# Editing a minibinder against the enamine deaminase RidA

The target is the enamine deaminase RidA (YjgF/YER057c/UK114 family) from Micrococcales.

Target sequence: MNVQDTDLVHVPPANPAAPGALASRAVVAGGLVYATVIPRREDGSIETGNANDQTEQIFANLEAVLSQAGSSLSRLVHLTIYLTDIADREAFNQVYERTVPRPFPSRCAVEVSALAVEGMKVEVTAVAAV

Starting minibinder sequence: SIIAEAERALRDPNLPADERAELRQLYRQLKAQREALRRIGDAPEDEYRRYRALLRRSIRRVTAEIREIIAAR

Computed backbone of the complex, before any changes:
């Protein structure tokens, strides 16, 4: 048994050659995956379109990191949804409903005054079971 | 290979829809995990040794689940 409940398993960045990263893509602990996703595109830029576009990118990124951590969208436990405008929850929900398999995880959505990168409208933290 | 077996099973028109959806998810997961393991390489011991172990364990589990679906046919 090489991994125990108290062990942390750090998932490397999507581009491990990129210097200066200050966060793991995800961490696995106690059979759970903890991940934060933003609407980053493959080329490293932020998707700055409407909330629908940003949410599409977020779920693509979430599916990728969960798969790499031994999990999947069908194993989500909880989502926290950060929005710069709570009205965008409607656009989020439309993408969410067609993307996340039933039964749905626990979740909450909140409005915040700003996110870390200009133009971001949505950020998500997720907990999933391995 | 298990990948080729999964691809053949996904093309089988007789595979029930719920099993097909499950198999497709497992297939995509397996491919992503094998790619992740390949990308981190076989370099000497580094800070990601536990991640390699997690990936290898998950790959074994997902492979077994795929085989169960295929064998039930």

All structures and outcomes here are a model's predictions, not experimental measurements.

## Step 1: Y48R and Y51L

With the starting design as the template, Y48R and Y51L together leave the ranking about the same. In a binder loop, Tyr48 rests on the target's Pro12, whereas Arg48 finds no steady partner. In helix 3, Leu51 keeps the tyrosine's contacts with target Val9 and Val11 but loses Pro12 and Gln68. New contacts from binder Gln29 and Gln33 to target Ser72 and Ser71 may offset these losses. Neither edit is kept.

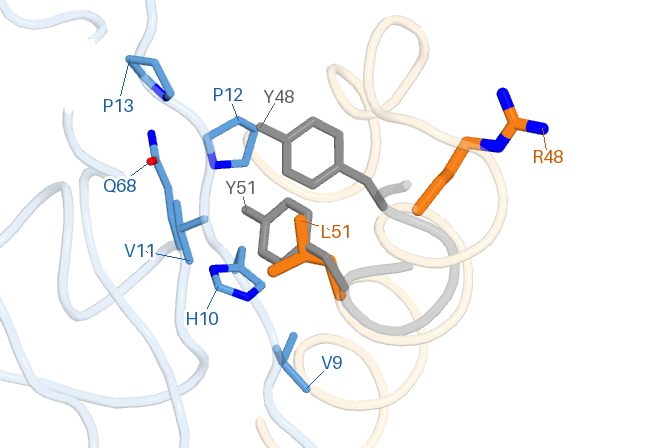
Y48R and Y51L near target Val9 to Pro13 and Gln68, with old side chains gray, new ones orange and target residues blue. Only one of the repeated predictions is pictured each time, with dashes for its possible hydrogen bonds; the description keeps to bonds found in a majority of the models.

## Step 2: A21R

A21R ranks level with the template and is not carried forward. Neither alanine nor the much longer arginine makes a lasting target contact from this helix 2 position, which probably explains why the added charge matters so little.

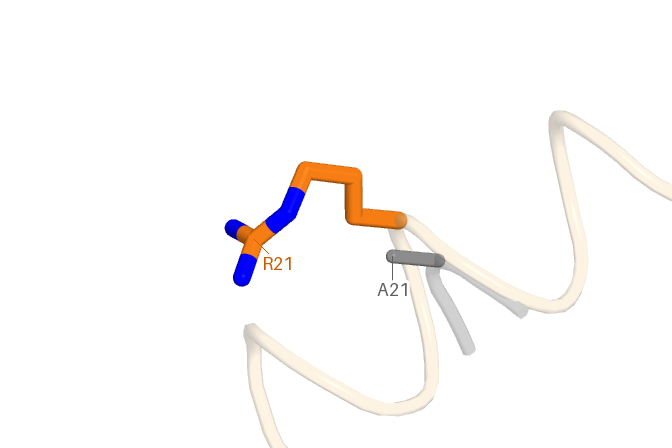
A21R, with no target residue close enough to be drawn.

## Step 3: Q25Y

Q25Y is predicted to be tolerated, without benefit. Gln25, in binder helix 2, hydrogen-bonds to target Ser72, while tyrosine only grazes Ser72 and Pro101. Binder Gln29 and Gln33 gain some packing, but Tyr51 and Arg61 lose their hydrogen bonds to the target backbone. The template keeps Gln25.

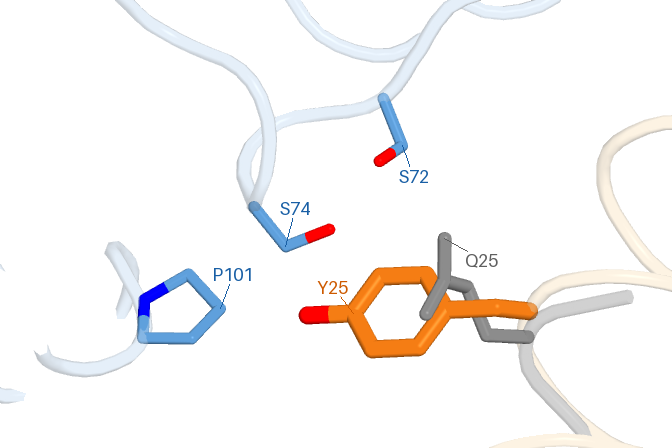
Q25Y beside target Ser72, Ser74 and Pro101.

## Step 4: Q33R and Y51E

The pair Q33R and Y51E ranks lower and is dropped. In the template, binder Gln33 hydrogen-bonds to the backbone of target Ser67, and Tyr51 covers the target's Val9, Val11 and Pro12. The model cannot place the variant reliably. A carboxylate on that nonpolar patch is plausibly costly, but the arginine could also be responsible.

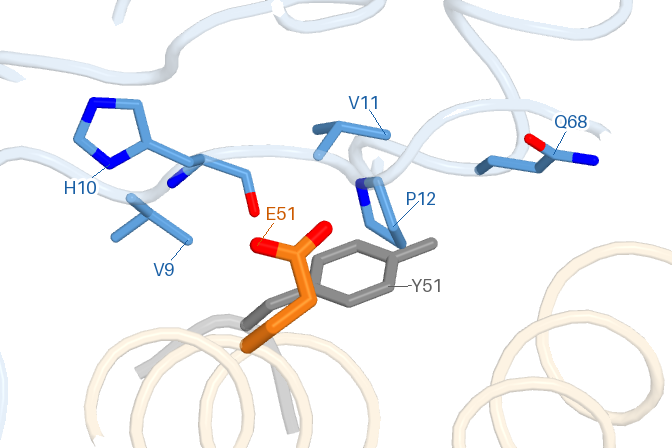
Y51E laid onto the earlier design's pose, near target Val9 to Pro12 and Gln68.

## Step 5: Y51F

Y51F comes out ahead in the prediction. Removing the hydroxyl ends a hydrogen bond to the backbone of target Gln68, yet the ring still lies against Val9, Val11, Pro12 and Gln68. This largely nonpolar site seems to value the ring more than the hydroxyl, which must shed water to fit there.

Elsewhere, binder Gln29 and Ala32 settle against target Gly70 and Ser67, and binder Gln33 now bonds to the Gln68 backbone, although Arg61 loses its bond to target Gly70. The Phe51 design becomes the template.

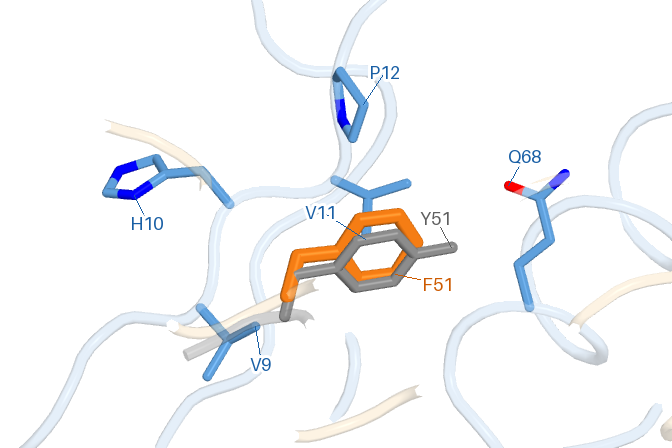
Y51F among target Val9, His10, Val11, Pro12 and Gln68.

## Step 6: Q29L and F51T

Combining Q29L with F51T makes the design far less likely to bind, by the model. The template's Gln29 touches target Gly70 and its Phe51 covers the valine and proline patch, but no trustworthy arrangement emerges for the variant. Threonine is probably too small and polar to replace the ring, though this step cannot separate the two edits. Both are discarded.

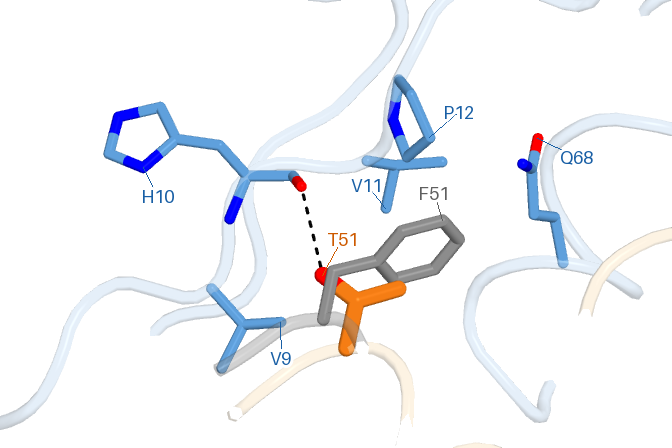
F51T with target Val9 to Pro12 and Gln68.

## Step 7: Q25E

With Q25E, the ranking hardly moves. Where Gln25 simply leans on target Ser72 in this template, glutamate also hydrogen-bonds to Ser72 and Ser74, whose hydroxyls are natural partners for a carboxylate. Binder Leu55 gains contact with target Gln68, but the contacts that Gln29, Ala32 and Gln33 acquired in step 5 disappear, perhaps cancelling the benefit. The template is unchanged.

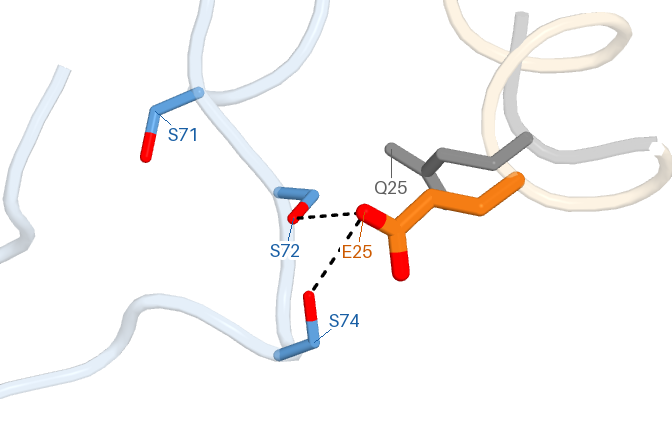
Q25E next to target Ser71, Ser72 and Ser74.

## Step 8: L54Y

L54Y ranks higher than the template. Leu54, in binder helix 3, contacts target Val9 and Ala69. Tyrosine keeps both, reaches Val28 and hydrogen-bonds to the Ala69 backbone. The site appears to suit a long, flat side chain with a polar tip.

Nearby, binder Ala43 and Glu47 meet target Pro16 and Pro12, and binder Tyr48 bonds to the backbone of target Pro13, while Gln33, Tyr48 and Arg50 of the binder give up some earlier contacts. Tyr54 joins Phe51 in the template.

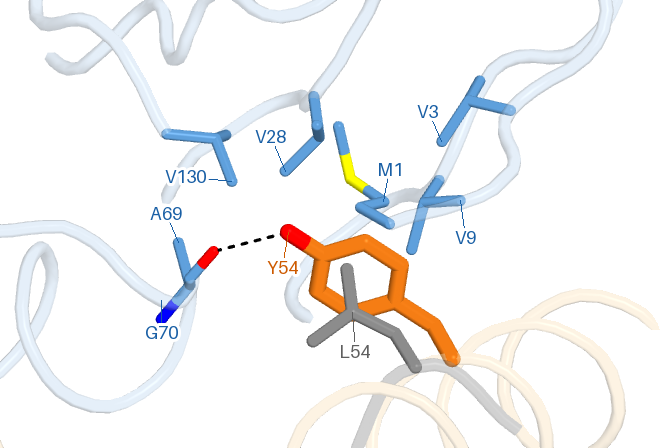
L54Y surrounded by target residues including Val9, Val28 and Ala69.

## Step 9: Q33F

Q33F is predicted to be severely damaging. Gln33, in binder helix 2, both rests against target Gln68 and hydrogen-bonds to its backbone. With phenylalanine, the model finds no convincing way to dock the binder. The ring is bulkier and cannot supply that bond, and either feature may contribute. Gln33 stays.

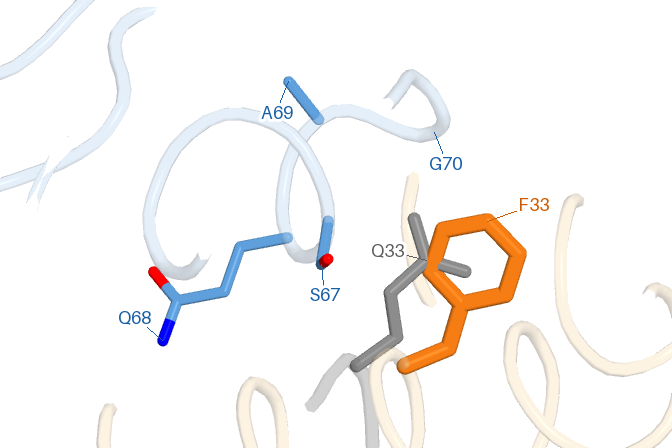
Q33F facing target Ser67, Gln68, Ala69 and Gly70.

## Step 10: Q33Y and R50I

Together, Q33Y and R50I rank far worse. Tyr33 still touches target Gln68 but lacks the backbone hydrogen bond. In binder helix 3, Ile50 has no stable partner, so the arginine's salt bridge to target Asp7 is gone. Binder Gln25, Gln29 and Tyr54 also lose contacts. Each edit removes a polar link, so neither can be singled out, and both are dropped.

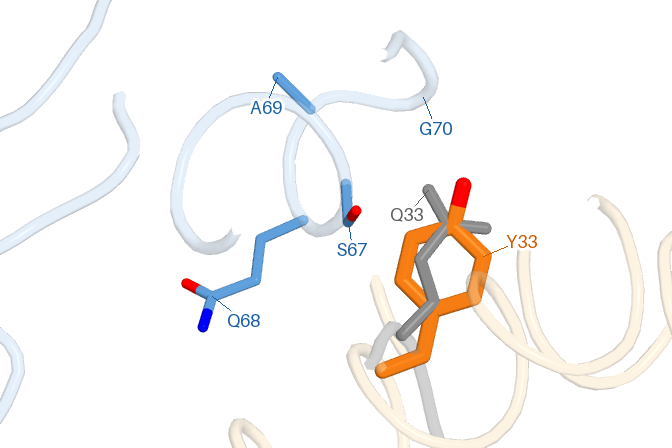
Q33Y alongside target Ser67 to Gly70.

## Step 11: Q33N

Q33N falls far behind in the prediction and is not kept. Asparagine retains the amide on a side chain one carbon shorter, yet the binder's placement becomes uncertain. A reasonable inference is that the amide needs glutamine's full length to reach the backbone of target Gln68. Even a conservative edit can disrupt a bond that depends on exact geometry.

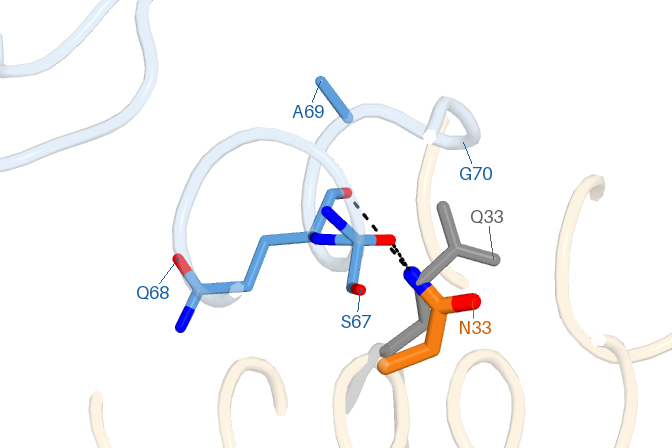
Q33N near target Ser67, Gln68, Ala69 and Gly70.

## Step 12: F51M

The F51M variant ranks lower. In this template Phe51 sits against target Val11 and Pro12, whereas methionine meets Val9 and Val11. Binder Ala43, Glu47 and Tyr48 lose their step 8 contacts with the target's prolines, while binder Arg49 and Ala53 pick up target Met1. A flexible hydrophobic chain may support this region less well than a rigid ring. Phe51 remains.

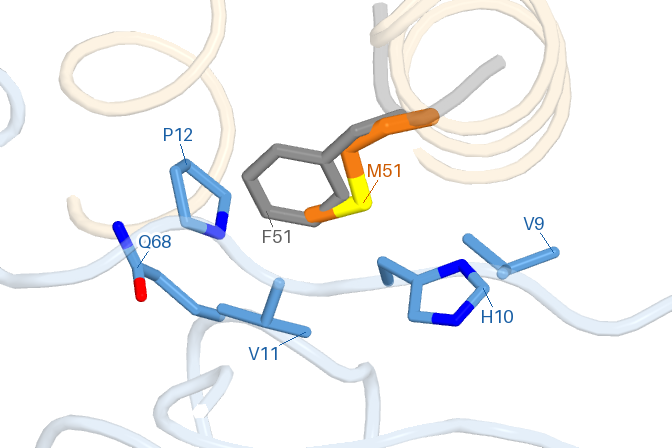
F51M beside target Val9 to Pro12 and Gln68.

## Step 13: Q33Y

On its own, Q33Y ranks far lower and is rejected. The glutamine that bonds to the backbone of target Gln68 is gone, and the model yields no dependable complex. This edit is therefore enough to cause a large drop like that of step 10, which leaves the cost of R50I unknown.

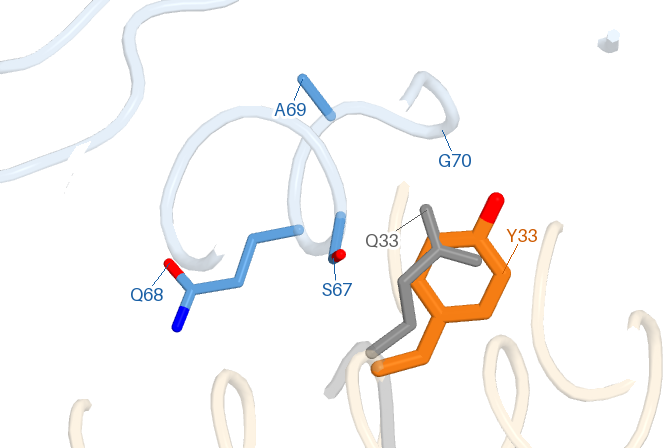
Q33Y with target Ser67 to Gly70.

## Step 14: Q29T

Q29T is predicted to be tolerated, ranking about even with the template. Threonine preserves this helix 2 position's contact with target Gly70 and adds a hydrogen bond to the Ser71 backbone. A smaller polar residue apparently fits, but the extra bond brings no clear advantage, and Gln29 is retained.

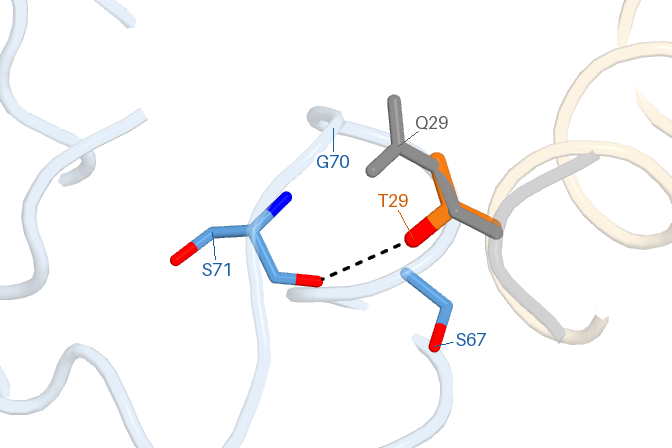
Q29T by target Ser67, Gly70 and Ser71.

## Step 15: R28S

R28S makes binding less likely, by the model. Arg28, in binder helix 2, forms a salt bridge with Glu63 on the target's helix. Serine is short and uncharged, and only brushes target Ser67. Binder Gln25 also loses its bond to target Ser72, and binder Ala43 and Glu47 leave their proline partners, suggesting that the bridge helps steady the wider interface. The template keeps Arg28.

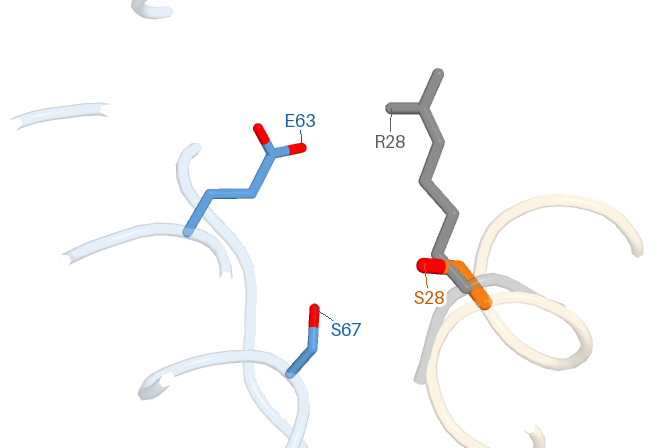
R28S opposite target Glu63 and Ser67.

## Step 16: Q25E and E47P

Q25E with E47P is predicted to be advantageous. Glu25 hydrogen-bonds to target Ser72 and Ser74, as Gln25 does in this template. In the binder loop, Pro47 gives up the glutamate's contact with target Pro12, and neighboring binder residues release Pro13 and Pro16. Meanwhile helix 2 gains contacts: Arg28 lies against target Glu63, and Gln29 touches target Ser67 and bonds to the Ser71 backbone.

Proline may stiffen the loop in a useful shape. However, Q25E was neutral on a different template and E47P is not tested alone, so the credit belongs to the pair. Both enter the template.

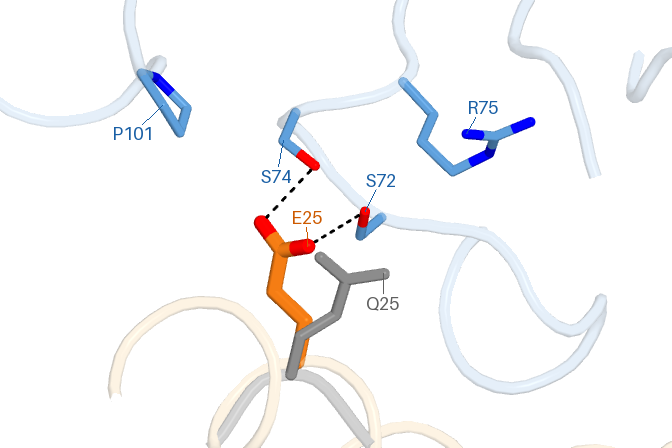
Q25E near target Ser72, Ser74, Arg75 and Pro101.

## Step 17: R57V

R57V ranks better and is carried forward. Arg57, in binder helix 3, hydrogen-bonds to the backbone of target Val3, while valine makes no persistent target contact. The contacts do not explain this gain.

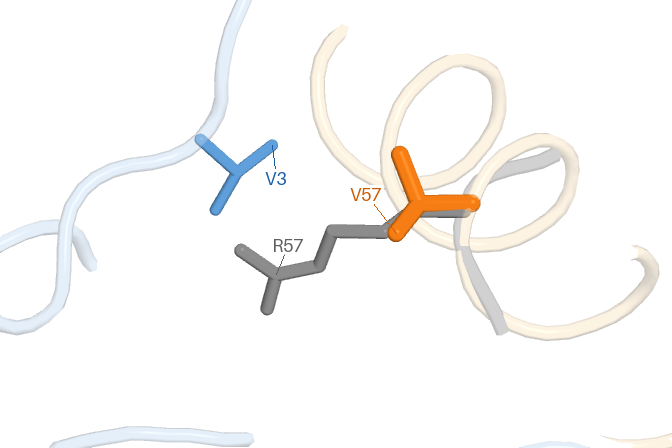
R57V and the target's Val3.

## Step 18: Q29L

Q29L comes out far behind in the prediction. Binder Gln29 now nestles against target Ser67, Gly70 and Ser71 and bonds to the Ser71 backbone, while leucine keeps only the Gly70 contact. Binder Ala32 also parts from target Gln68, and binder Arg61 loses a bond to the Gly70 backbone. Since threonine was tolerated earlier, this stretch of target backbone probably needs a polar partner. Q29L may therefore have contributed to the drop in step 6. The edit is discarded.

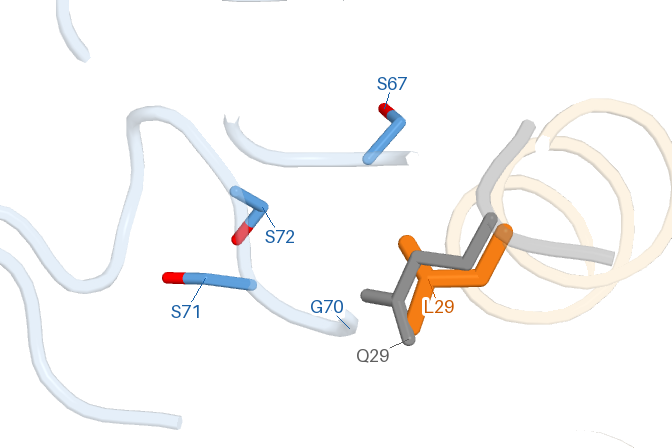
Q29L against target Ser67, Gly70, Ser71 and Ser72.

## The final design

The best design is the template from step 17, carrying Q25E, E47P, Y51F, L54Y and R57V. It ranks far higher than the starting design, and its interface is predicted with confidence.

Final sequence: SIIAEAERALRDPNLPADERAELRELYRQLKAQREALRRIGDAPEDPYRRFRAYLRVSIRRVTAEIREIIAAR

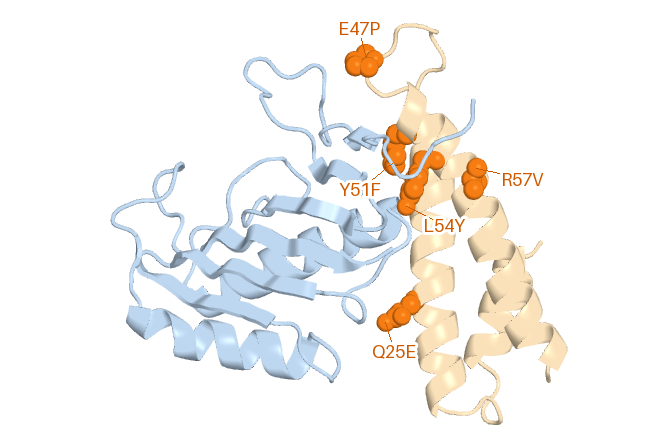
The whole final complex, with the target pale blue, the binder pale orange and side chains that differ from the start as orange spheres.

## What this target wants from a binder

On binder helix 3, the predictions favor aromatic rings over the target's nonpolar patch. Position 51 does best with phenylalanine against target Val9, Val11 and Pro12, ahead of tyrosine or methionine. Position 54 prefers tyrosine to leucine, spanning target Val9 and Val28 and bonding to the Ala69 backbone. Beside them, binder Tyr48 covers target His10 to Pro13 and binder Arg50 pairs with target Asp7, though neither is tested alone.

On helix 2, the predictions favor polar side chains with suitable reach. Position 33 wants glutamine for the backbone of target Gln68. Position 29 wants a hydrogen-bonding residue, glutamine or threonine, near target Ser71, and position 28 wants arginine opposite target Glu63. Position 25 is more permissive, with glutamate favored in combination with Pro47. Valine is preferred to arginine at 57, for reasons the contacts leave open.

The edits to avoid, by the model, are above all an aromatic ring or a shorter amide at 33 and leucine at 29, followed by serine at 28 and methionine at 51. Glutamate and threonine at 51 are also suspect, although each appears only alongside another edit.